A binder at this site has to cover greasy side chains, pair with exposed backbone and accommodate closely spaced positive and negative charges, all at once. The target is Pal, the bacterial peptidoglycan-associated lipoprotein, and the starting minibinder meets it with two helices and a C-terminal tail.

Target sequence: MVYFAYDKSIITTAFGEALQKNYEWIAENPDVQIQLEGHCDERGTNEYNLALGERRAKAVFDYLISLGASPSQFSLVSFGEERPADQGSNEVAWRKNRRVEFTRL

Starting binder: MSEEERRRRINEKASRILVLLEELAETLPEGSEERERLDEAIVLFMAKVSAANNGDDRLPTIYFQ

Here is the predicted structure of the unmutated complex.
């Protein structure tokens, strides 16, 4: 059994259903521009988390392209740790912060 | 009940469930198969809560371990 010992930006099969629903909406709304925002929890350096947020946004983008989405509908950005969804310093807050948000432009 | 109030109540209950799930995860050895399955389930739960709160003008958030 080979486990993936790699960064935490990889989209698992468990999230494919959520991304499938996002793809379907995006495909039905081709004139809408979508910003993919990568976010991290506070642990680590700002520079490390900026890069991680970029990888998360890219992973979501690549998955959507693999489903058939048009690259021209997307803009990718990383906010690193600078835009927390929950400002707490605990495991629950950190889970809420490790995310990619979809923002309509 | 308004849609905004329904979403608020969902988020309040989901936050309480997350606290309990995190406490359970902390009782499992780091790196164990059981801990990994639970961590995956927690992230899936968060995705489902996000999808349940989805309106026509918002897309669900994708969460990472």
């Amino acid at each position: 059994m080979v486990y993936f010992a790699y960064d935490k930006s990889i989209i698992t099969t468990a999230f494919g259903e959520a991304l499938q629903k996002n793809y379907e909406w995006i495909a039905e709304n081709p004139d809408v521009q979508i910003q993919l925002e990568g976010h991290c929890d506070e642990r680590g350096t700002n520079e490390y988390n900026l890069a991680l947020g970029e990888r998360r946004a890219k992973a979501v983008f690549d998955y959507l392209i693999s489903l058939g989405a048009s690259p021209s509908q997307f803009s990718l950005v990383s906010f690193g740790e600078e835009r927390p969804a929950d400002q707490g310093s605990n495991e629950v807050a950190w889970r809420k912060n490790r995310r990619v948000e979809f923002t309509r432009l | 009940m308004s849609e905004e109030e329904r979403r608020r109540r969902i988020n309040e209950k989901a936050s309480r469930i997350l606290v309990l799930l995190e406490e359970l995860a902390e009782t499992l050895p780091e790196g164990s198969e059981e801990r990994e399955r639970l961590d995956e389930a927690i992230v899936l739960f968060m995705a489902k809560v996000s999808a349940a709160n989805n309106g026509d003008d918002r897309l669900p958030t994708i969460y990472f371990q």

All structures and outcomes here come from prediction, not measurement. Each mutant is built on the best design so far, called the reference, and compared with it. Target residues are marked "Pal", and all others belong to the binder.

## Mutant 1: Glu22 to Met

Glu22, in the first helix, forms a salt bridge with Pal Arg95 and rests against Pal Val92 and the like-charged Pal Glu91. The replacement ranks worse, and the mutant cannot be placed reliably on the target. Methionine may be a poor match for this charged patch because it offers length without a good hydrogen-bonding group.

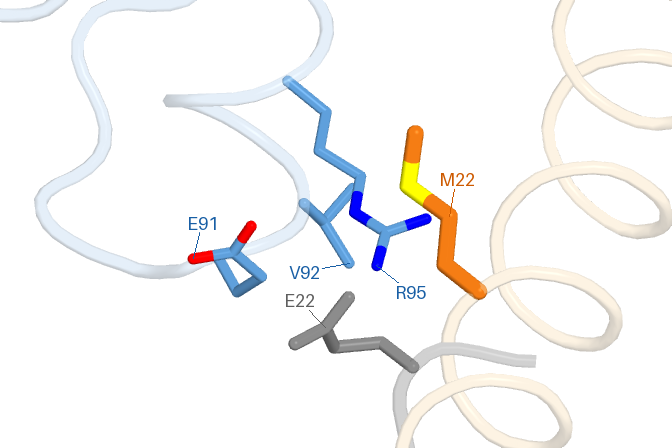
Glu22 to Met near Pal Glu91, Val92 and Arg95, with the old side chain gray, the new one orange and target residues blue. Only one of the repeated predictions is pictured each time, with dashes for its possible hydrogen bonds; the text follows the consensus of the predictions, so the two can differ.

## Mutant 2: Glu26 to Arg and Phe64 to Lys

Glu26, in the first helix, has no consistent partner. Phe64, in the tail, lies against Pal Ser9, Ile11, Arg56, Arg98, Arg99 and Val100, and its backbone hydrogen-bonds to Pal Arg98. The pair gives a large predicted loss, with no trustworthy pose. Trading a ring for a positive charge among arginines is a plausible cause, though the replacements are not separated.

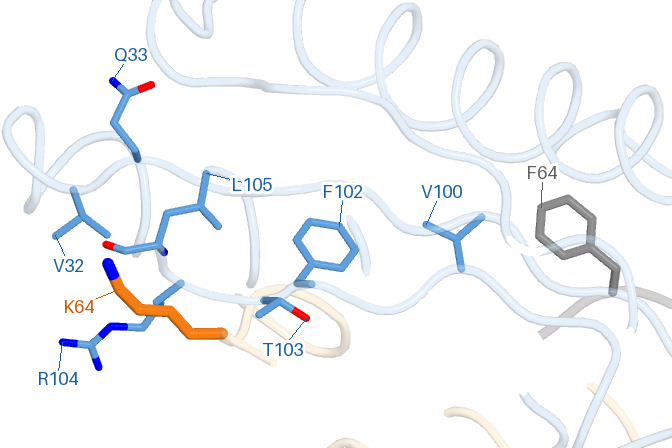
Phe64 to Lys, with the mutant overlaid on the earlier pose and Pal Val32, Gln33, Val100 and Phe102 to Leu105 drawn.

## Mutant 3: Glu22 to Ser

Glu22 again starts out paired with Pal Arg95 and close to Pal Glu91. Predicted binding is much stronger, and this becomes the reference. Ser22 hydrogen-bonds to Pal Arg95 and touches Pal Glu91, while Ser15 loses its hydrogen bond to Pal Lys96. Serine probably keeps a polar link without the repulsion. Methionine also removes the charge, so small size or the hydroxyl seems to matter too.

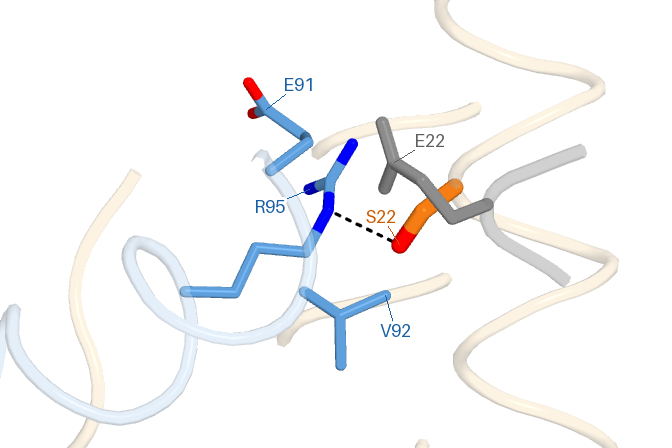
Glu22 to Ser beside Pal Glu91, Val92 and Arg95.

## Mutant 4: Ile42 to Val

Ile42, in the second helix, leans on Pal Arg95. The calculation disfavors the replacement. Valine still reaches that arginine, so the contacts offer no clear explanation, although one fewer carbon may loosen the fit.

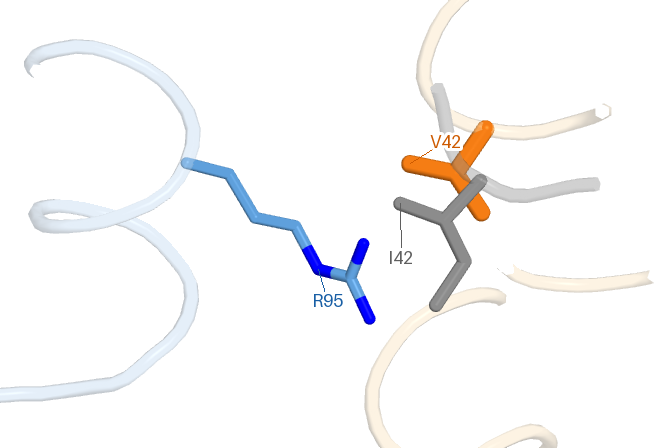
Ile42 to Val against Pal Arg95.

## Mutant 5: Phe64 to Glu

In the current reference, Phe64 contacts Pal Arg56, Arg98, Arg99 and Val100, with backbone bonding to Pal Arg98. The mutant ranks far worse. The binder shifts, Glu64 finds no lasting partner, and Ile62 leaves Pal Phe15. Even a charge complementary to the arginines fails here, suggesting that the site wants a broad nonpolar surface.

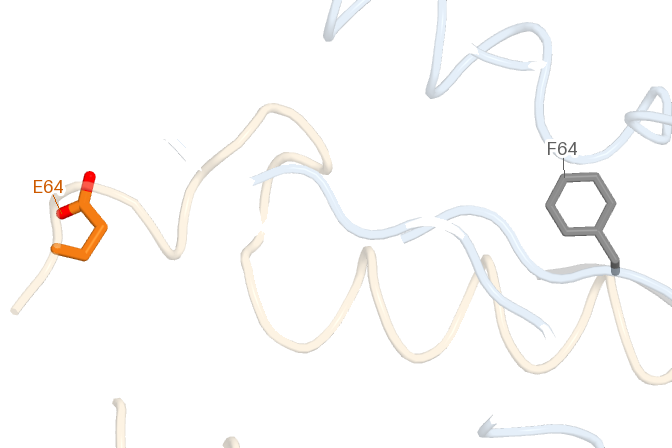
Phe64 to Glu, with the old binder overlaid on the new pose and no target residue near enough to draw.

## Mutant 6: Asp57 to Gly and Pro60 to Ile

Both positions are in the tail. Asp57 grazes Pal Arg104, while Pro60 rests on Pal Asn22 and hydrogen-bonds to it through the backbone. The result is a predicted gain, and both replacements are carried forward. Ile60 keeps that bond and lies against Pal Ala18 and Lys21, while Gly57 only brushes Pal Trp25 and Arg104. Added packing, a more flexible tail or both could be responsible.

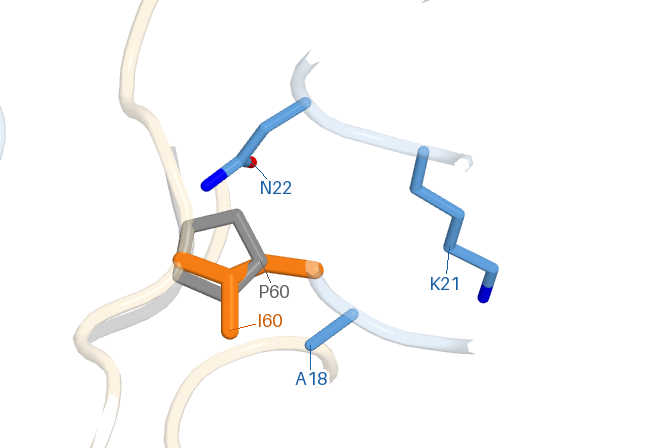
Pro60 to Ile with Pal Ala18, Lys21 and Asn22.

## Mutant 7: Ala47 to Asn

Ala47, in the second helix, makes no regular contact with Pal. The replacement is predicted to be beneficial and joins the reference. Asn47 reaches Pal Ala14 and Phe15, probably filling space that alanine leaves empty. Elsewhere, Ala51 now meets Pal Ala18 and Arg35 forms a salt bridge with Pal Glu91, which may also contribute.

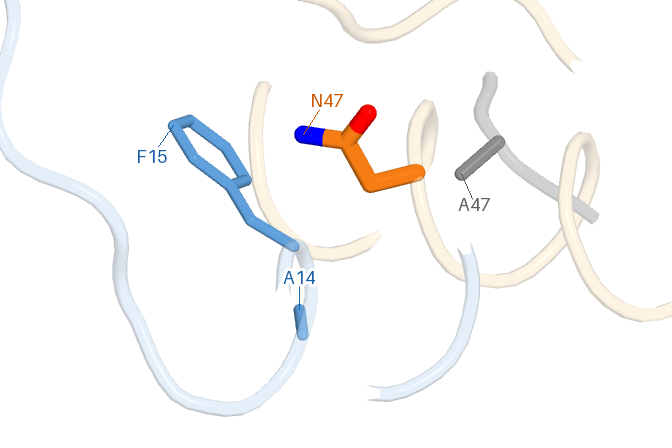
Ala47 to Asn next to Pal Ala14 and Phe15.

## Mutant 8: Arg35 to Ile and Ile62 to Thr

Arg35, in the second helix, pairs with Pal Glu91 but also sits near the positive Pal Arg95. Ile62, in the tail, nestles against Pal Phe15, Ala18 and Leu19 and makes a backbone hydrogen bond with Pal Val100. Predicted binding is much weaker. Ile35 has no stable contact, and Thr62 keeps the backbone bond but loses Pal Ala18. Either the missing salt bridge or a hydroxyl in a greasy pocket could be costly.

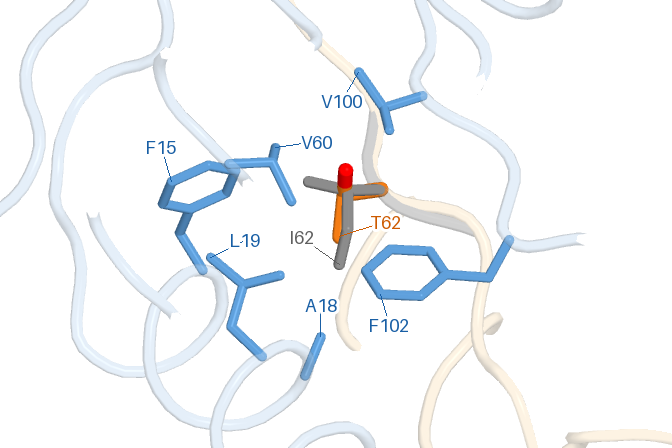
Ile62 to Thr among Pal Phe15, Ala18, Leu19, Val60, Val100 and Phe102.

## Mutant 9: Leu44 to Asp

Leu44, in the second helix, rests on Pal Ala14. The replacement is predicted to be neutral and is not kept. Asp44 hardly reaches that alanine, while Glu36 gains a salt bridge with Pal Lys8. The leucine contact may be worth little, or the changes may offset each other.

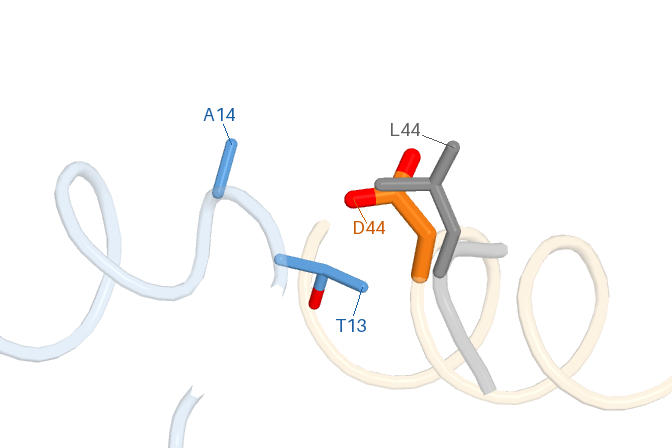
Leu44 to Asp near Pal Thr13 and Ala14.

## Mutant 10: Lys48 to Met and Ile62 to Pro

Lys48, in the second helix, forms a salt bridge with Pal Glu17, and Ile62 occupies its pocket while bonding to the backbone of Pal Val100. The calculation strongly disfavors this pair. The binder moves, leaving Met48 just touching Pal Ala14 and Pro62 skimming Pal Met1. Proline has no backbone NH and suits strand pairing poorly, which could dislodge the tail, though the lost salt bridge may share the blame.

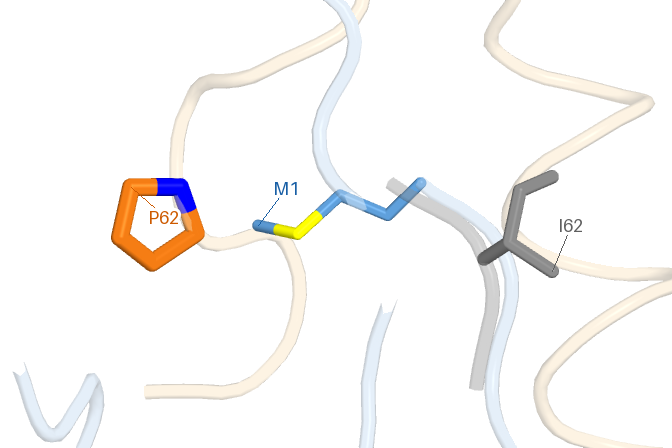
Ile62 to Pro near Pal Met1, with the old binder overlaid on the new pose.

## Mutant 11: Leu44 to Asp and Ala51 to Ile

Leu44 sits on Pal Ala14. Further along the helix, Ala51 touches Pal Ala18 and hydrogen-bonds through its backbone to Pal Lys21. The mutant ranks better and becomes the reference. Ile51 spreads across Pal Ala14, Glu17, Ala18 and Lys21, and Asp44 now hydrogen-bonds to Pal Thr13 and the backbone of Pal Ala14. Since Asp44 alone is neutral, Ile51 appears to make the difference, by covering more of the target helix and perhaps by positioning the aspartate.

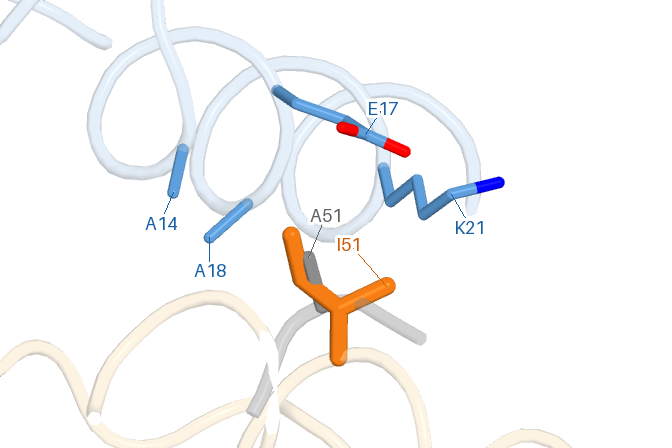
Ala51 to Ile against Pal Ala14, Glu17, Ala18 and Lys21.

## Mutant 12: Asn47 to Trp and Tyr63 to Asp

Asn47 contacts Pal Ala14, and Tyr63, in the tail, lies along Pal Lys96 and Arg99. Together the replacements are predicted to be highly deleterious, and no dependable pose emerges. Tryptophan may be too bulky for its space, or aspartate may be a poor substitute for a ring that covers long basic side chains.

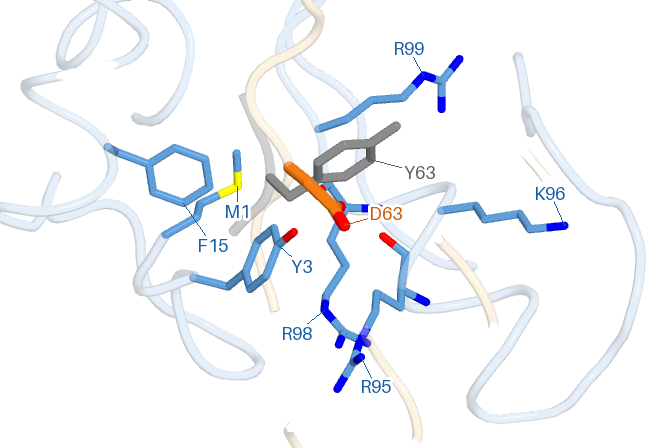
Tyr63 to Asp with Pal Met1, Tyr3, Phe15, Arg95, Lys96, Arg98 and Arg99.

## Mutant 13: Ser15 to Asp and Lys48 to Ala

Ser15, in the first helix, has only slight contact with Pal Lys96, and Lys48 now rests on Pal Ala14. Predicted binding is essentially unchanged, so the reference stands. Asp15 gains a salt bridge with Pal Lys96, while Ala48 scarcely reaches Pal Ala14. The effects may cancel, or both may be small.

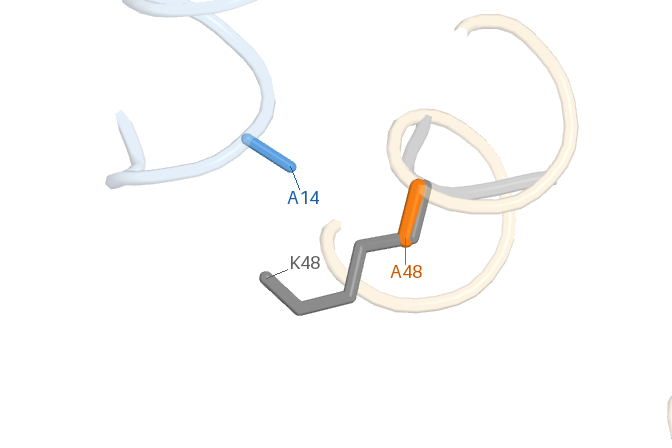
Lys48 to Ala beside Pal Ala14.

## Mutant 14: Ile62 to Ala

Ile62 fills the space by Pal Phe15, Ala18 and Leu19 and pairs with the backbone of Pal Val100. This single replacement brings a large predicted loss. Ala62 retains the backbone bond and Pal Phe15 but no longer reaches Pal Ala18 or Leu19. Backbone pairing is apparently insufficient without hydrophobic bulk, which also fits the mutants carrying threonine or proline here.

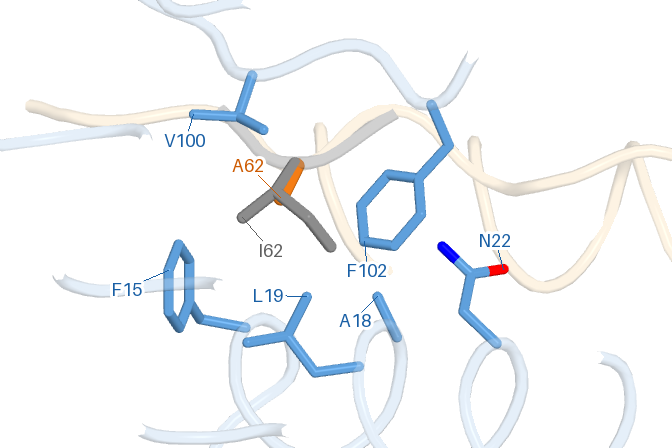
Ile62 to Ala among Pal Phe15, Ala18, Leu19, Asn22, Val100 and Phe102.

## Mutant 15: Ser22 to Glu

Ser22 hydrogen-bonds to Pal Arg95, and this replacement restores the starting residue. It ranks worse. The salt bridge with Pal Arg95 returns, as does contact with Pal Val92, but the carboxylate is again close to Pal Glu91. That repulsion, or the longer side chain, seems to cost more than the salt bridge earns.

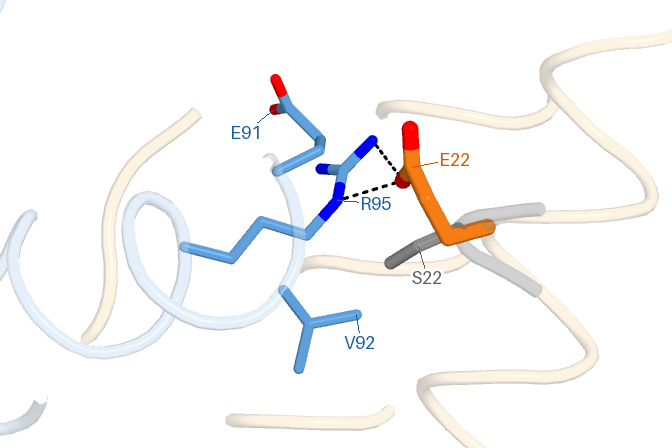
Ser22 to Glu beside Pal Glu91, Val92 and Arg95.

## Mutant 16: Ala14 to Gly

The binder's own Ala14, in the first helix, has no persistent contact with the target. The mutant ranks about level with the reference and is not kept. Gly14 makes no steady contact either, and any weakening of the helix does not show in the outcome.

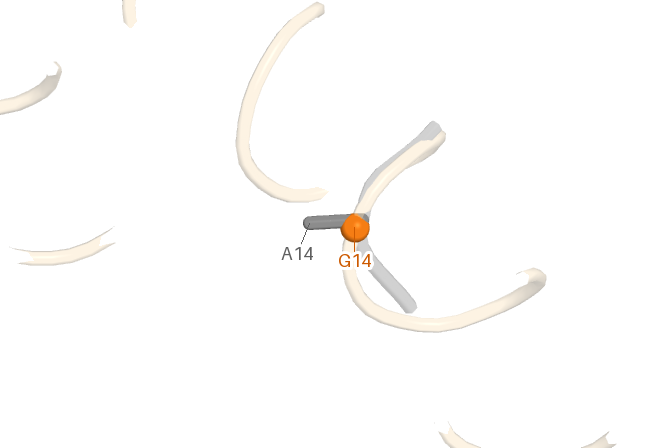
Binder Ala14 to Gly, with no target residue within drawing range.

## What Pal wants from a binder

The best design is mutant 11, which carries Ser22, Asp44, Asn47, Ile51, Gly57 and Ile60. It ranks far better than the start, and its interface is predicted with confidence.

Final binder: MSEEERRRRINEKASRILVLLSELAETLPEGSEERERLDEAIVDFMNKVSIANNGDGRLITIYFQ

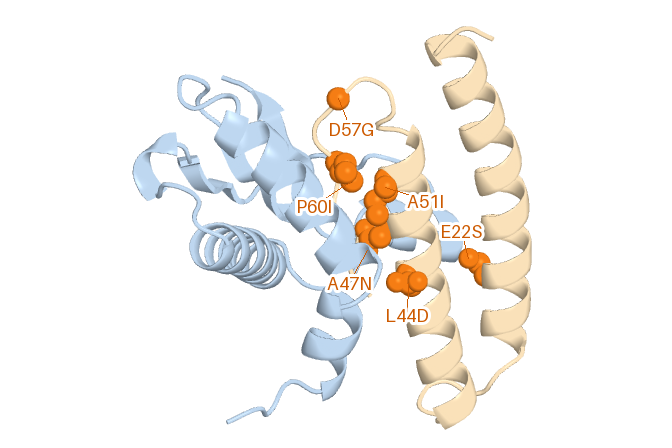
The final complex, with Pal pale blue, the binder pale orange and side chains that differ from the start as orange spheres.

The predictions favor a tail that pairs with the backbone of Pal Arg98 and Val100 while burying large hydrophobic side chains, Ile62 and Phe64. Leu59, Ile60 and Tyr63 extend that surface, although none is tested alone.

On the second helix, they favor Asn47 and Ile51 against the target helix running from Pal Ala14 to Lys21, and isoleucine over valine at position 42. Asp39 pairs with Pal Arg95 but is never varied. At position 22, between Pal Glu91 and Arg95, the small polar serine is preferred.

The calculation argues against shrinking Ile62, putting a charge at position 64, or placing long glutamate or methionine side chains at position 22. It also gives little reason to chase salt bridges for their own sake, since neither mutant that directly installs one is predicted to bind more strongly.